# Substitutions in a nanobody against an Arm DNA-binding domain

A phenylalanine set among charged residues on a helix marks the site addressed here on the Arm DNA-binding domain-containing protein from an unclassified Algoriphagus. The sequence shown may be one domain of that protein.

Target: MSSATELPLKMYRTKYVLKNPSKKTGIGKIAIEIYFSRDGKRERMYLPTGEEIPEKFWLNGVISKSYPQKGSLFRRLEEKLFELKQKLYQWEKELGFLTVDLIKTKLAE

Starting nanobody (VHH): QVQLQESGGGLVQAGGSLRLSCAASGSEYEIGFMGWYRQAPGKQREFVAISGFTSINYAGSVKGRFTISRDNAKNTVYLQMNSLEPEDTAVYYCNVQQLGTEYWGQGTQVTVSA

This is the structural model for those sequences.
């Protein structure tokens, strides 16, 4: 979908990334990447989800259908992302914009 | 990949009710977020309501009048709009999110006459 004239939630993007799979077990840690591209500046930050998955079941942001716990993991991840995006919405509304530094400040409060 | 079909908009008198529907198709996974935004002429698009798997949130201007619900078996989200006011006149957009990717509907017009 790309034909809408203005989408106010496009000032930042989120995605899941898998971080540092263990060489011993193959297990990586799932994080949420927040990416900002505004006025030619690009910033990103990573927030831990507390969730893990073996790398072989992680297909570039997608949980393999063969992963036995895919349903429960998917739901836990999406609830964490839901809560994060609600906070980002409120902070952007209060502050008028978002940056990595602002988010770090708000999360430390 | 995810396709959205909105329905249920139309013309209604103030105090009336409408129910919007948005069906998502083409997804290999359950839809994580399903919700509604609206845009009135000359205004920026604004948040109305959103549903995750267990959590629901509403904009303050619609709390108590609008109810969001979803049918996960049909990947469909609904917006029950009661006690409609002329200020609710807008194009209502379905928004869904799956694994960080957002999808938007084409919009359905809601017009509330005095």
């Amino acid at each position: 979908m790309s034909s809408a004239t203005e989408l106010p939630l496009k000032m930042y993007r989120t995605k899941y990334v898998l971080k540092n799979p263990s060489k011993k077990t193959g297990i990586g840690k799932i994080a949420i990447e927040i990416y900002f591209s505004r006025d030619g500046k690009r910033e990103r930050m990573y927030l831990p989800t507390g969730e893990e998955i073996p790398e072989k079941f992680w297909l570039n942001g997608v949980i393999s259908k063969s992963y036995p716990q895919k349903g429960s993991l998917f739901r836990r991840l999406e609830e964490k992302l839901f809560e994060l995006k609600q906070k980002l919405y409120q902070w952007e509304k209060e502050l008028g914009f978002l940056t990595v530094d602002l988010i770090k400040t708000k999360l430390a409060e | 990949q995810v396709q959205l079909q909105e329905s249920g908009g139309g013309l209604v008198q103030a105090g009336g009710s409408l129910r919007l529907s948005c069906a998502a198709s083409g997804s290999e996974y359950e839809i994580g977020f399903m919700g509604w935004y609206r845009q009135a002429p000359g205004k920026q698009r604004e948040f109305v309501a959103i549903s995750g798997f267990t959590s629901i949130n509403y904009a303050g201007s619609v709390k108590g009048r609008f109810t969001i619900s979803r049918d996960n078996a049909k990947n469909t989200v609904y917006l029950q709009m009661n006690s409609l006011e002329p200020e609710d006149t807008a194009v209502y957009y379905c928004n869904v999110q799956q694994l960080g990717t957002e999808y938007w509907g084409q919009g359905t017009q809601v017009t509330v006459s005095a």

All structures were predicted, and every effect on binding was computed from those models rather than measured. Residues are numbered sequentially along each chain, without an antibody numbering scheme.

In the starting model, the nanobody's Phe33, Ile50 and Ser55 gathered around that phenylalanine, target Phe82. Each trial altered the running best, initially the starting design, and was compared with it.

## Trial 1: T54S+Q97V

The predicted effect of T54S+Q97V was neutral, and neither substitution was kept. In CDR2, Thr54 had hydrogen-bonded to target Glu79, whereas serine held no steady contact. In CDR3, Gln97 had rested against target Leu81 and hydrogen-bonded to Lys85; valine only grazed Glu78 and Leu81. A new bond from the binder's Gly100 backbone to target Glu78 may have offset these losses.

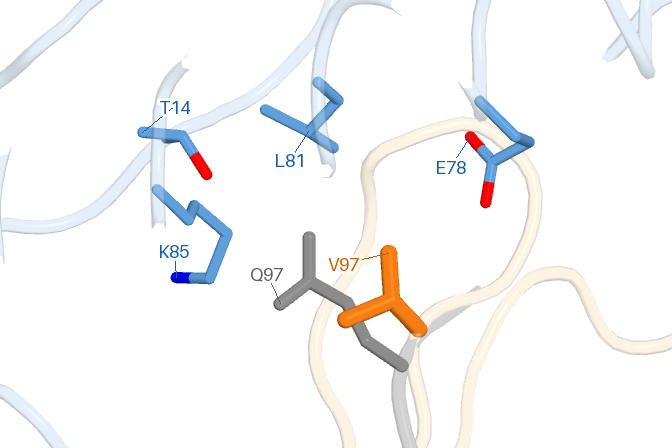
Q97V near target Thr14, Glu78, Leu81 and Lys85, with the old side chain gray, the new one orange and target residues blue. Each close-up shows one of several predicted models, with close polar atoms joined by dashes; the discussion ignores those that don't recur across predictions.

## Trial 2: F33R+Q97R

F33R+Q97R was computed to be unfavorable and was discarded. Phe33 in CDR1 had lain against target Glu78, Leu81 and Phe82, but the variant could not be placed reliably. Two arginines near a largely nonpolar patch and the positive target Lys85 were plausibly a poor match, although their effects could not be separated.

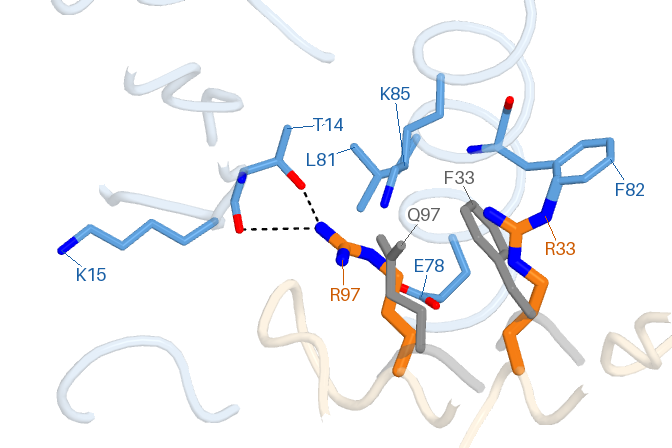
Q97R and F33R with target Thr14, Lys15, Glu78, Leu81, Phe82 and Lys85.

## Trial 3: N57K+Q97D+E102K

For N57K+Q97D+E102K, the predicted effect was negative, and the starting design stood. Asn57 in CDR2 had contacted target Gln86, while Gln97 and Glu102 in CDR3 had both engaged target Lys85. No dependable binding mode emerged. Reversing the charge at 102 could have turned a salt bridge into repulsion, but the other substitutions may also have contributed.

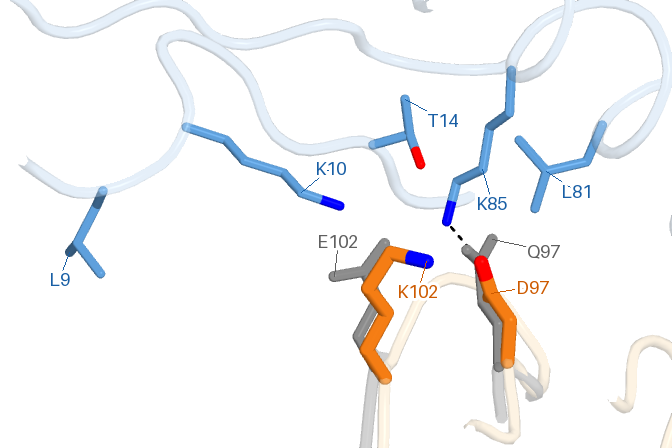
Q97D and E102K with target Leu9, Lys10, Thr14, Leu81 and Lys85.

## Trial 4: N57Y

N57Y was computed to be unfavorable and was dropped. Asparagine had fitted against target Gln86, whereas tyrosine left the nanobody's placement uncertain. The aromatic ring may have been too bulky for this position beside the helix.

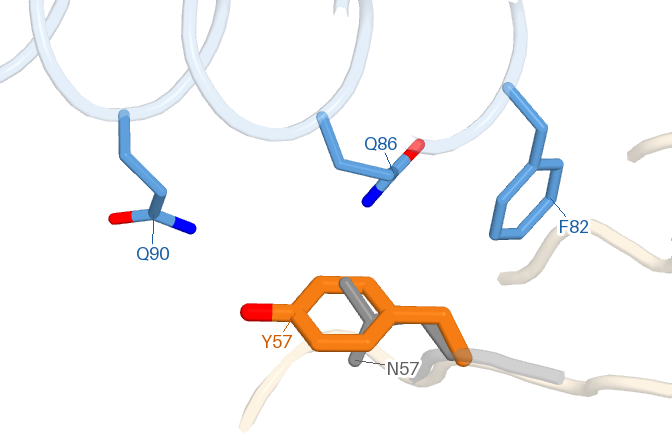
N57Y, laid onto the earlier design's pose, with target Phe82, Gln86 and Gln90.

## Trial 5: G32K

The predicted effect of G32K was negative, so glycine was retained. Gly32 in CDR1 had just brushed target Phe74 and Glu78, and the lysine variant gave no trustworthy complex. Despite the nearby acidic residue, there may have been too little room, or the loop may have needed glycine's backbone freedom.

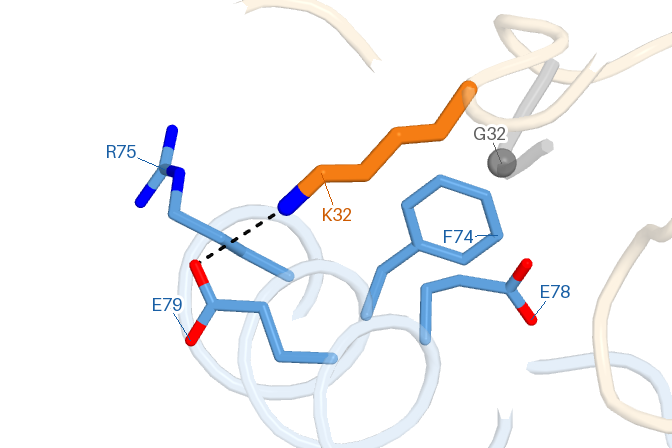
G32K with target Phe74, Arg75, Glu78 and Glu79.

## Trial 6: E28D+F33R+L99G

E28D+F33R+L99G was computed to be unfavorable and was set aside. Glu28 in CDR1 had formed a salt bridge with target Lys65, Phe33 had covered the patch around target Phe82, and Leu99 in CDR3 had met target Val62 and Phe74. The new arrangement was unresolved. F33R, shared with trial 2, was a suspect but was not isolated.

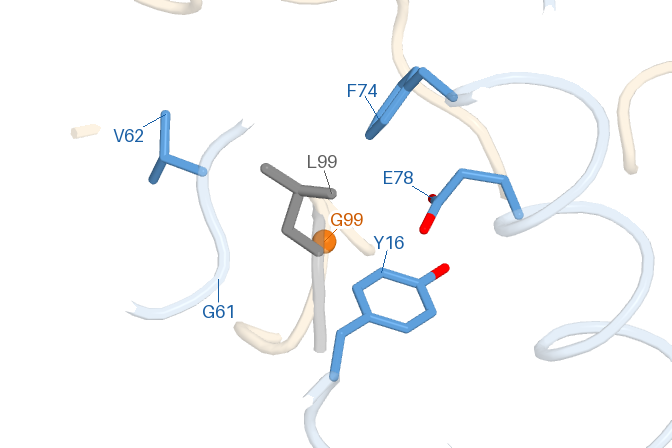
L99G with target Tyr16, Gly61, Val62, Phe74 and Glu78.

## Trial 7: E28D

Alone, E28D had a neutral predicted effect and was not adopted. Aspartate preserved both the close contact and the salt bridge with target Lys65. This loop lysine apparently accommodated either length of acidic side chain.

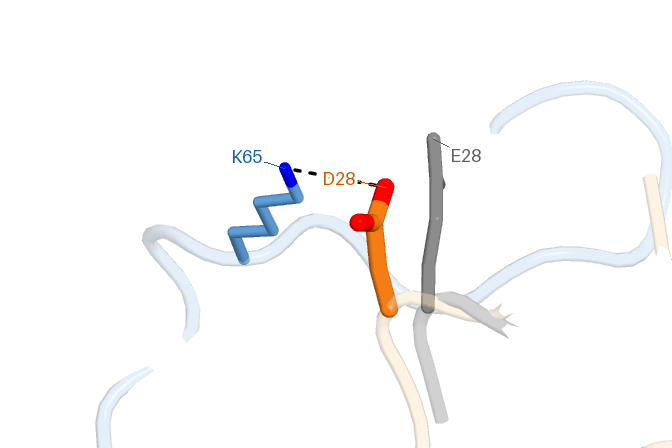
E28D beside target Lys65.

## Trial 8: T54L

T54L was computed to be neutral, leaving the running best unchanged. Leucine kept the backbone hydrogen bond to target Glu79 and exchanged threonine's side-chain bond for packing against the same residue. Together with trial 1, this suggested that the threonine was dispensable.

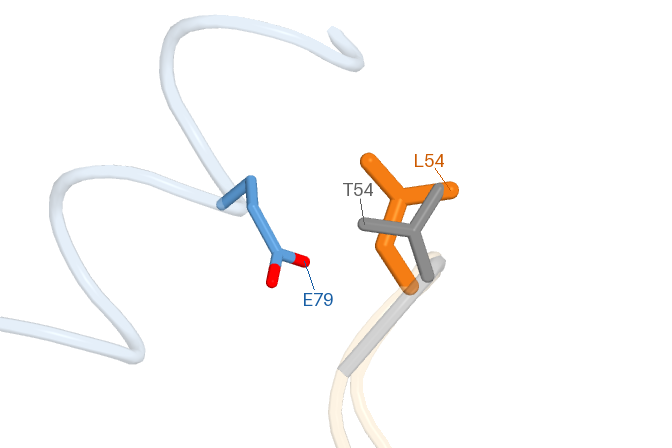
T54L beside target Glu79.

## Trial 9: F53L

The predicted effect of F53L was strongly positive, and the variant became the running best. Phe53 in CDR2 had touched target Phe74, Arg75 and Glu78, with a backbone hydrogen bond to Glu79. Leucine retained only the Arg75 contact, and the binder's Thr54 lost its side-chain bond to Glu79. These losses did not explain the gain; a smaller, nonaromatic side chain may have let the loop settle more easily against the helix.

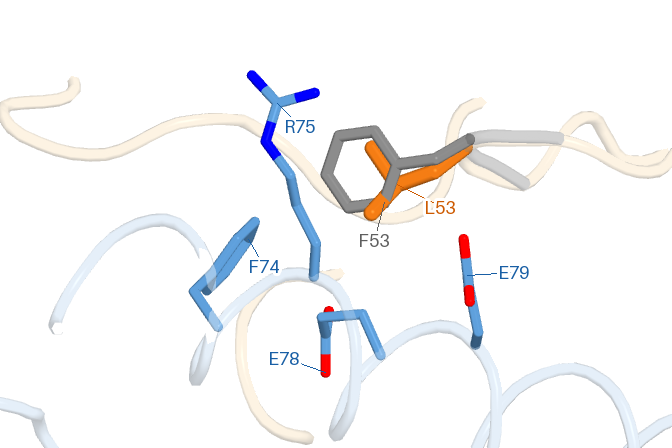
F53L with target Phe74, Arg75, Glu78 and Glu79.

## Trial 10: E102Y

E102Y was computed to be strongly unfavorable and was not kept. Glutamate's salt bridge to target Lys85 gave way to a hydrogen bond from tyrosine. The partner was unchanged, which suggested that the negative charge mattered beside this basic part of the target.

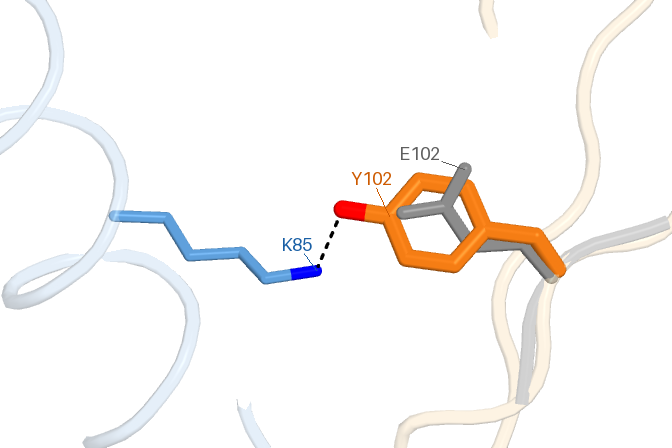
E102Y beside target Lys85.

## Trial 11: G32Y

For G32Y, the predicted effect was strongly negative, and glycine again stayed. Its glancing contacts with target Phe74 and Glu78 were replaced by an unreliable docking. Lysine and tyrosine differ greatly in chemistry, so their shared outcome pointed to limited space or a backbone requirement.

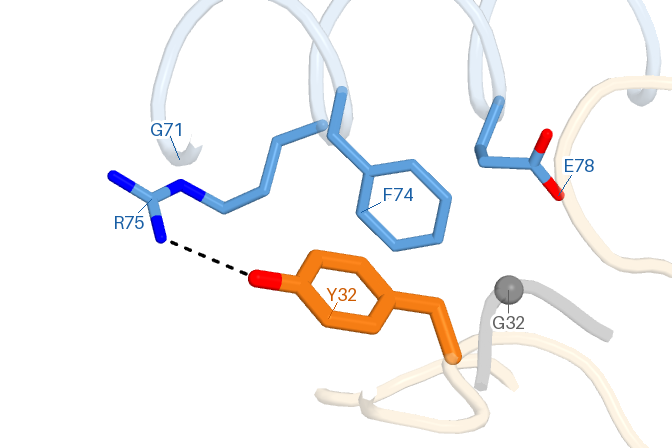
G32Y with target Gly71, Phe74, Arg75 and Glu78.

## Trial 12: L99G+G100N

L99G+G100N was computed to be favorable, and both substitutions were carried forward. In the running best, Leu99 had leaned on target Tyr16 and Phe74, its backbone bonded to Glu78; glycine merely skimmed Asn60, Gly61 and Val62. Gly100 had made only faint contacts, but asparagine nestled against target Lys15, Tyr16 and Asn60. It hydrogen-bonded to the Tyr16 backbone and to Asn60, with which it also paired backbone to backbone.

Elsewhere, the binder's Glu28 gained a backbone bond to target Lys65, and Phe33 reached Lys85. The binder's Tyr29, Glu30 and Gln97 lost polar links to target Ile63, Arg75 and Lys85, respectively. Glycine may have freed CDR3 to bring the amide to the target's strand and loop, but neither substitution was tested alone.

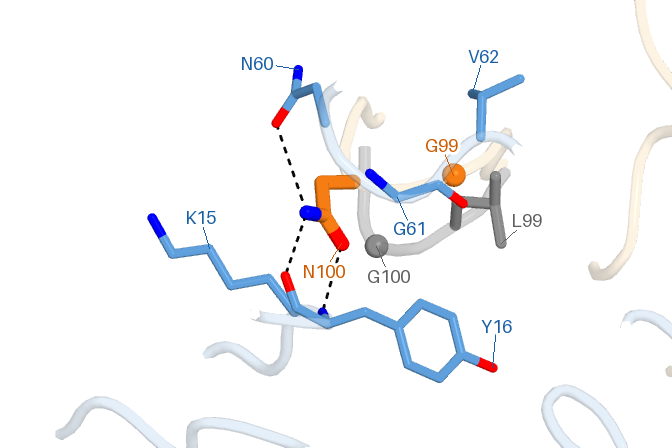
G100N and L99G with target Lys15, Tyr16, Asn60, Gly61 and Val62, the old binder laid onto the new pose.

## Trial 13: I50G

The predicted effect of I50G was neutral, and it was not retained. Removing this CDR2 side chain left little contact with target Phe82, which the binder's Asn57 now touched. Binder Gln97 gained hydrogen bonds to target Lys85 and the Thr14 backbone, while Phe33 lost target Leu81 and Lys85. The gains and losses appeared to balance.

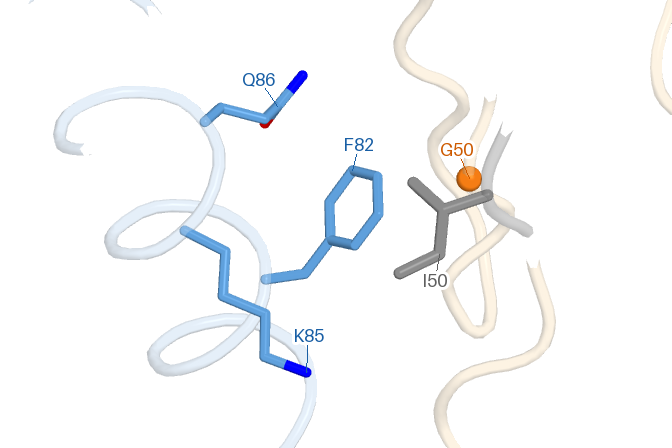
I50G with target Phe82, Lys85 and Gln86.

## Trial 14: Y29F+I31F+F33W

Y29F+I31F+F33W was computed to be strongly unfavorable and was discarded. In CDR1, Tyr29 had contacted target Val62 and Lys65, Ile31 had grazed Phe74, and Phe33 had spanned Glu78, Leu81, Phe82 and Lys85. The variant found no convincing position. Added bulk at 31 and 33 may have crowded the helix, though no single cause was established.

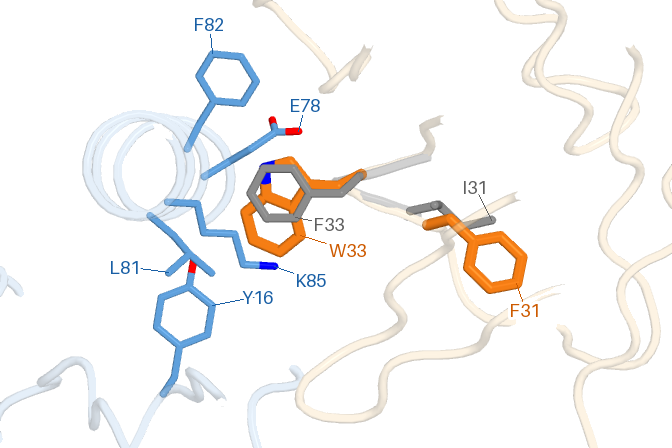
F33W and I31F with target Tyr16, Glu78, Leu81, Phe82 and Lys85.

## Trial 15: I50V+G52D+N100Y

I50V+G52D+N100Y had a strongly negative predicted effect and was dropped. Ile50 had pressed on target Phe82, with Gly52 lightly touching it, and Asn100 had bonded to target Tyr16 and Asn60. The resulting complex was too uncertain to interpret. Because position 50 had tolerated glycine, the likelier causes were a charge beside Phe82 or the loss of the amide at 100.

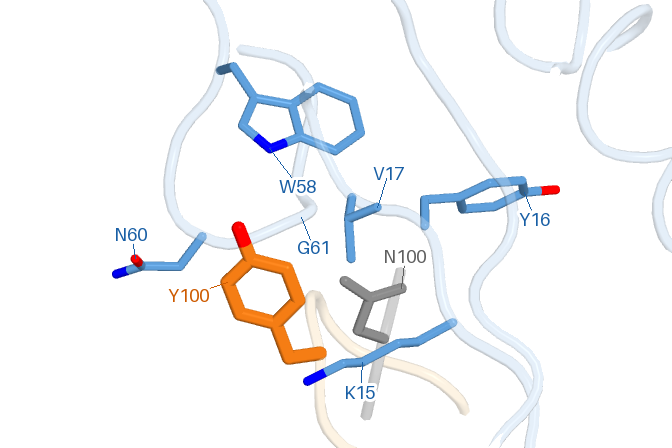
N100Y with target Lys15, Tyr16, Val17, Trp58, Asn60 and Gly61.

## Trial 16: E28D+I50G+I56R

The predicted effect of E28D+I50G+I56R was positive, making this the running best. Asp28 lost the backbone bond to target Lys65, and Gly50 gave up most contact with Phe82. In CDR2, Ile56 had brushed target Phe82; arginine lightly touched both Phe82 and Gln86. Framework Arg45 gained contact with target Leu9, and Gln97 bonded to target Lys85 and the Thr14 backbone. Binder Phe33 lost target Leu81, and Asn57 lost a hydrogen bond to Gln86.

E28D and I50G had each been neutral earlier, which hinted at a role for Arg56 or for the combination. The contacts did not settle the matter.

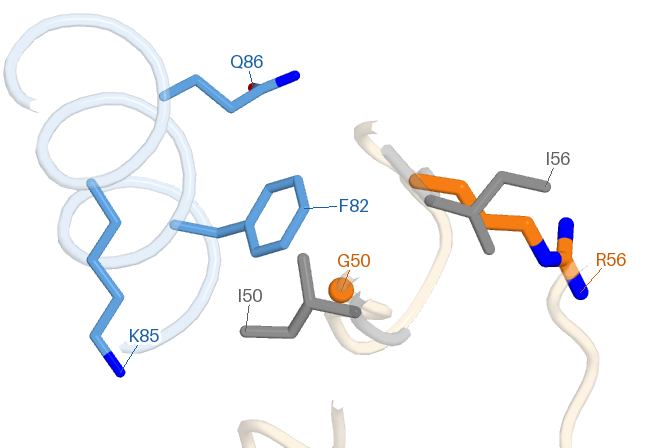
I50G and I56R with target Phe82, Lys85 and Gln86.

## Trial 17: Y29L

Y29L was computed to be neutral, and tyrosine stayed. The ring had rested on target Val62 and Lys65, whereas leucine made no persistent contact. This CDR1 contact with the target loop therefore seemed to contribute little.

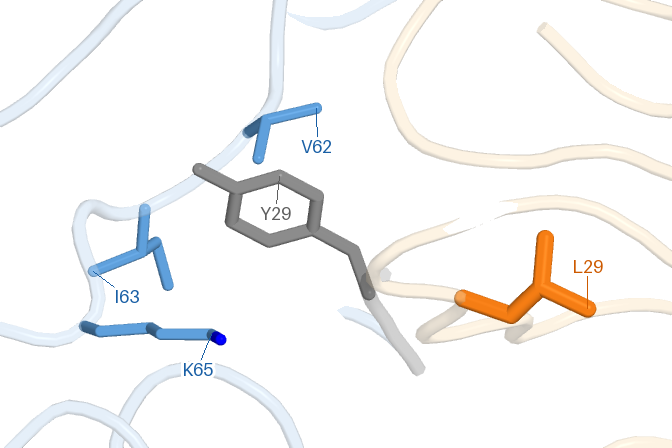
Y29L with target Val62, Ile63 and Lys65.

## Trial 18: S51R+R56A+N100G

S51R+R56A+N100G was computed to be strongly unfavorable and was not adopted. In CDR2, Arg51 only grazed target Phe82, as serine had, and Ala56 lost the faint contact with Gln86. Gly100 gave up asparagine's packing and its hydrogen bonds to target Tyr16 and Asn60, while binder Gln97 gained a bond to target Thr14. The loss at 100 was the most visible explanation, although the CDR2 substitutions could also have mattered.

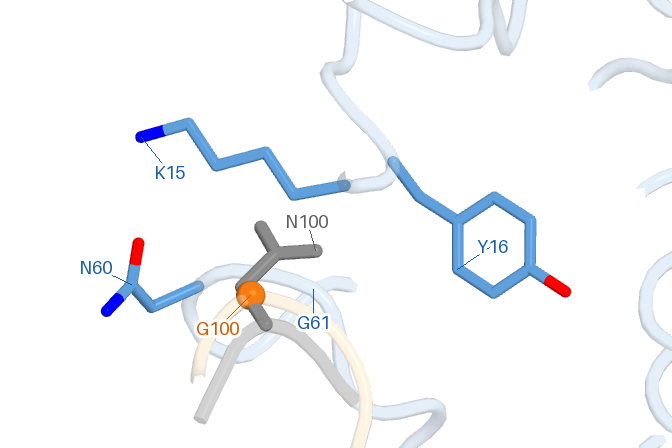
N100G with target Lys15, Tyr16, Asn60 and Gly61.

## The final design

The overall best came from trial 16 and carried E28D+I50G+F53L+I56R+L99G+G100N. Its interface was confidently modelled, and its predicted binding was far more favorable than that of the starting design.

Final nanobody: QVQLQESGGGLVQAGGSLRLSCAASGSDYEIGFMGWYRQAPGKQREFVAGSGLTSRNYAGSVKGRFTISRDNAKNTVYLQMNSLEPEDTAVYYCNVQQGNTEYWGQGTQVTVSA

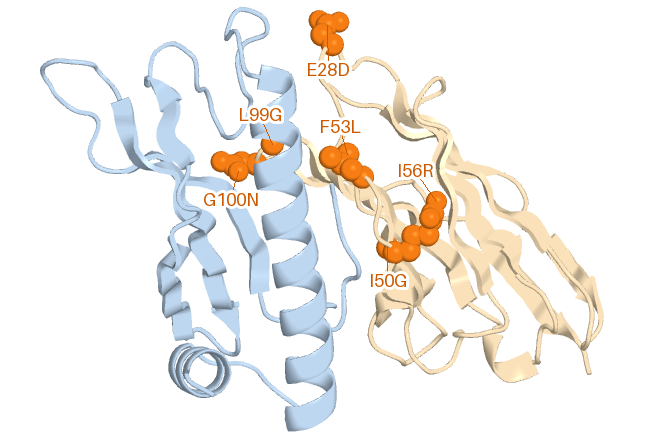
The final complex, with the target pale blue, the binder pale orange and side chains that differ from the start as orange spheres.

## What the target wants from a binder

Along the target's helix, the predictions favored moderately sized side chains. Binder Phe33, Ser55 and Asn57 surrounded target Phe82 in the final model, while position 53, against target Phe74, Arg75 and Glu78, did much better with leucine than phenylalanine. Framework residues extended the interface, with Phe47 on target Tyr89, Gln44 on Leu7, and Arg45 and Trp104 on Leu9.

In CDR3, the predictions favored polar partners. Asn100, introduced alongside Gly99, bonded to target Tyr16 and Asn60, and Gln97 bridged target Thr14 and Lys85. Acidic glutamate was preferred to tyrosine at 102, where it paired first with target Lys85 and finally with Lys10. Positions 28, 29, 50 and 54 tolerated the single substitutions tried, and Arg56 was favored only as part of a combination.

The predictions argued most directly against large side chains at 32, tyrosine at 57 and loss of the charge at 102. Replacing Phe33 or Asn100 was also disfavored each time, though always in company with other substitutions.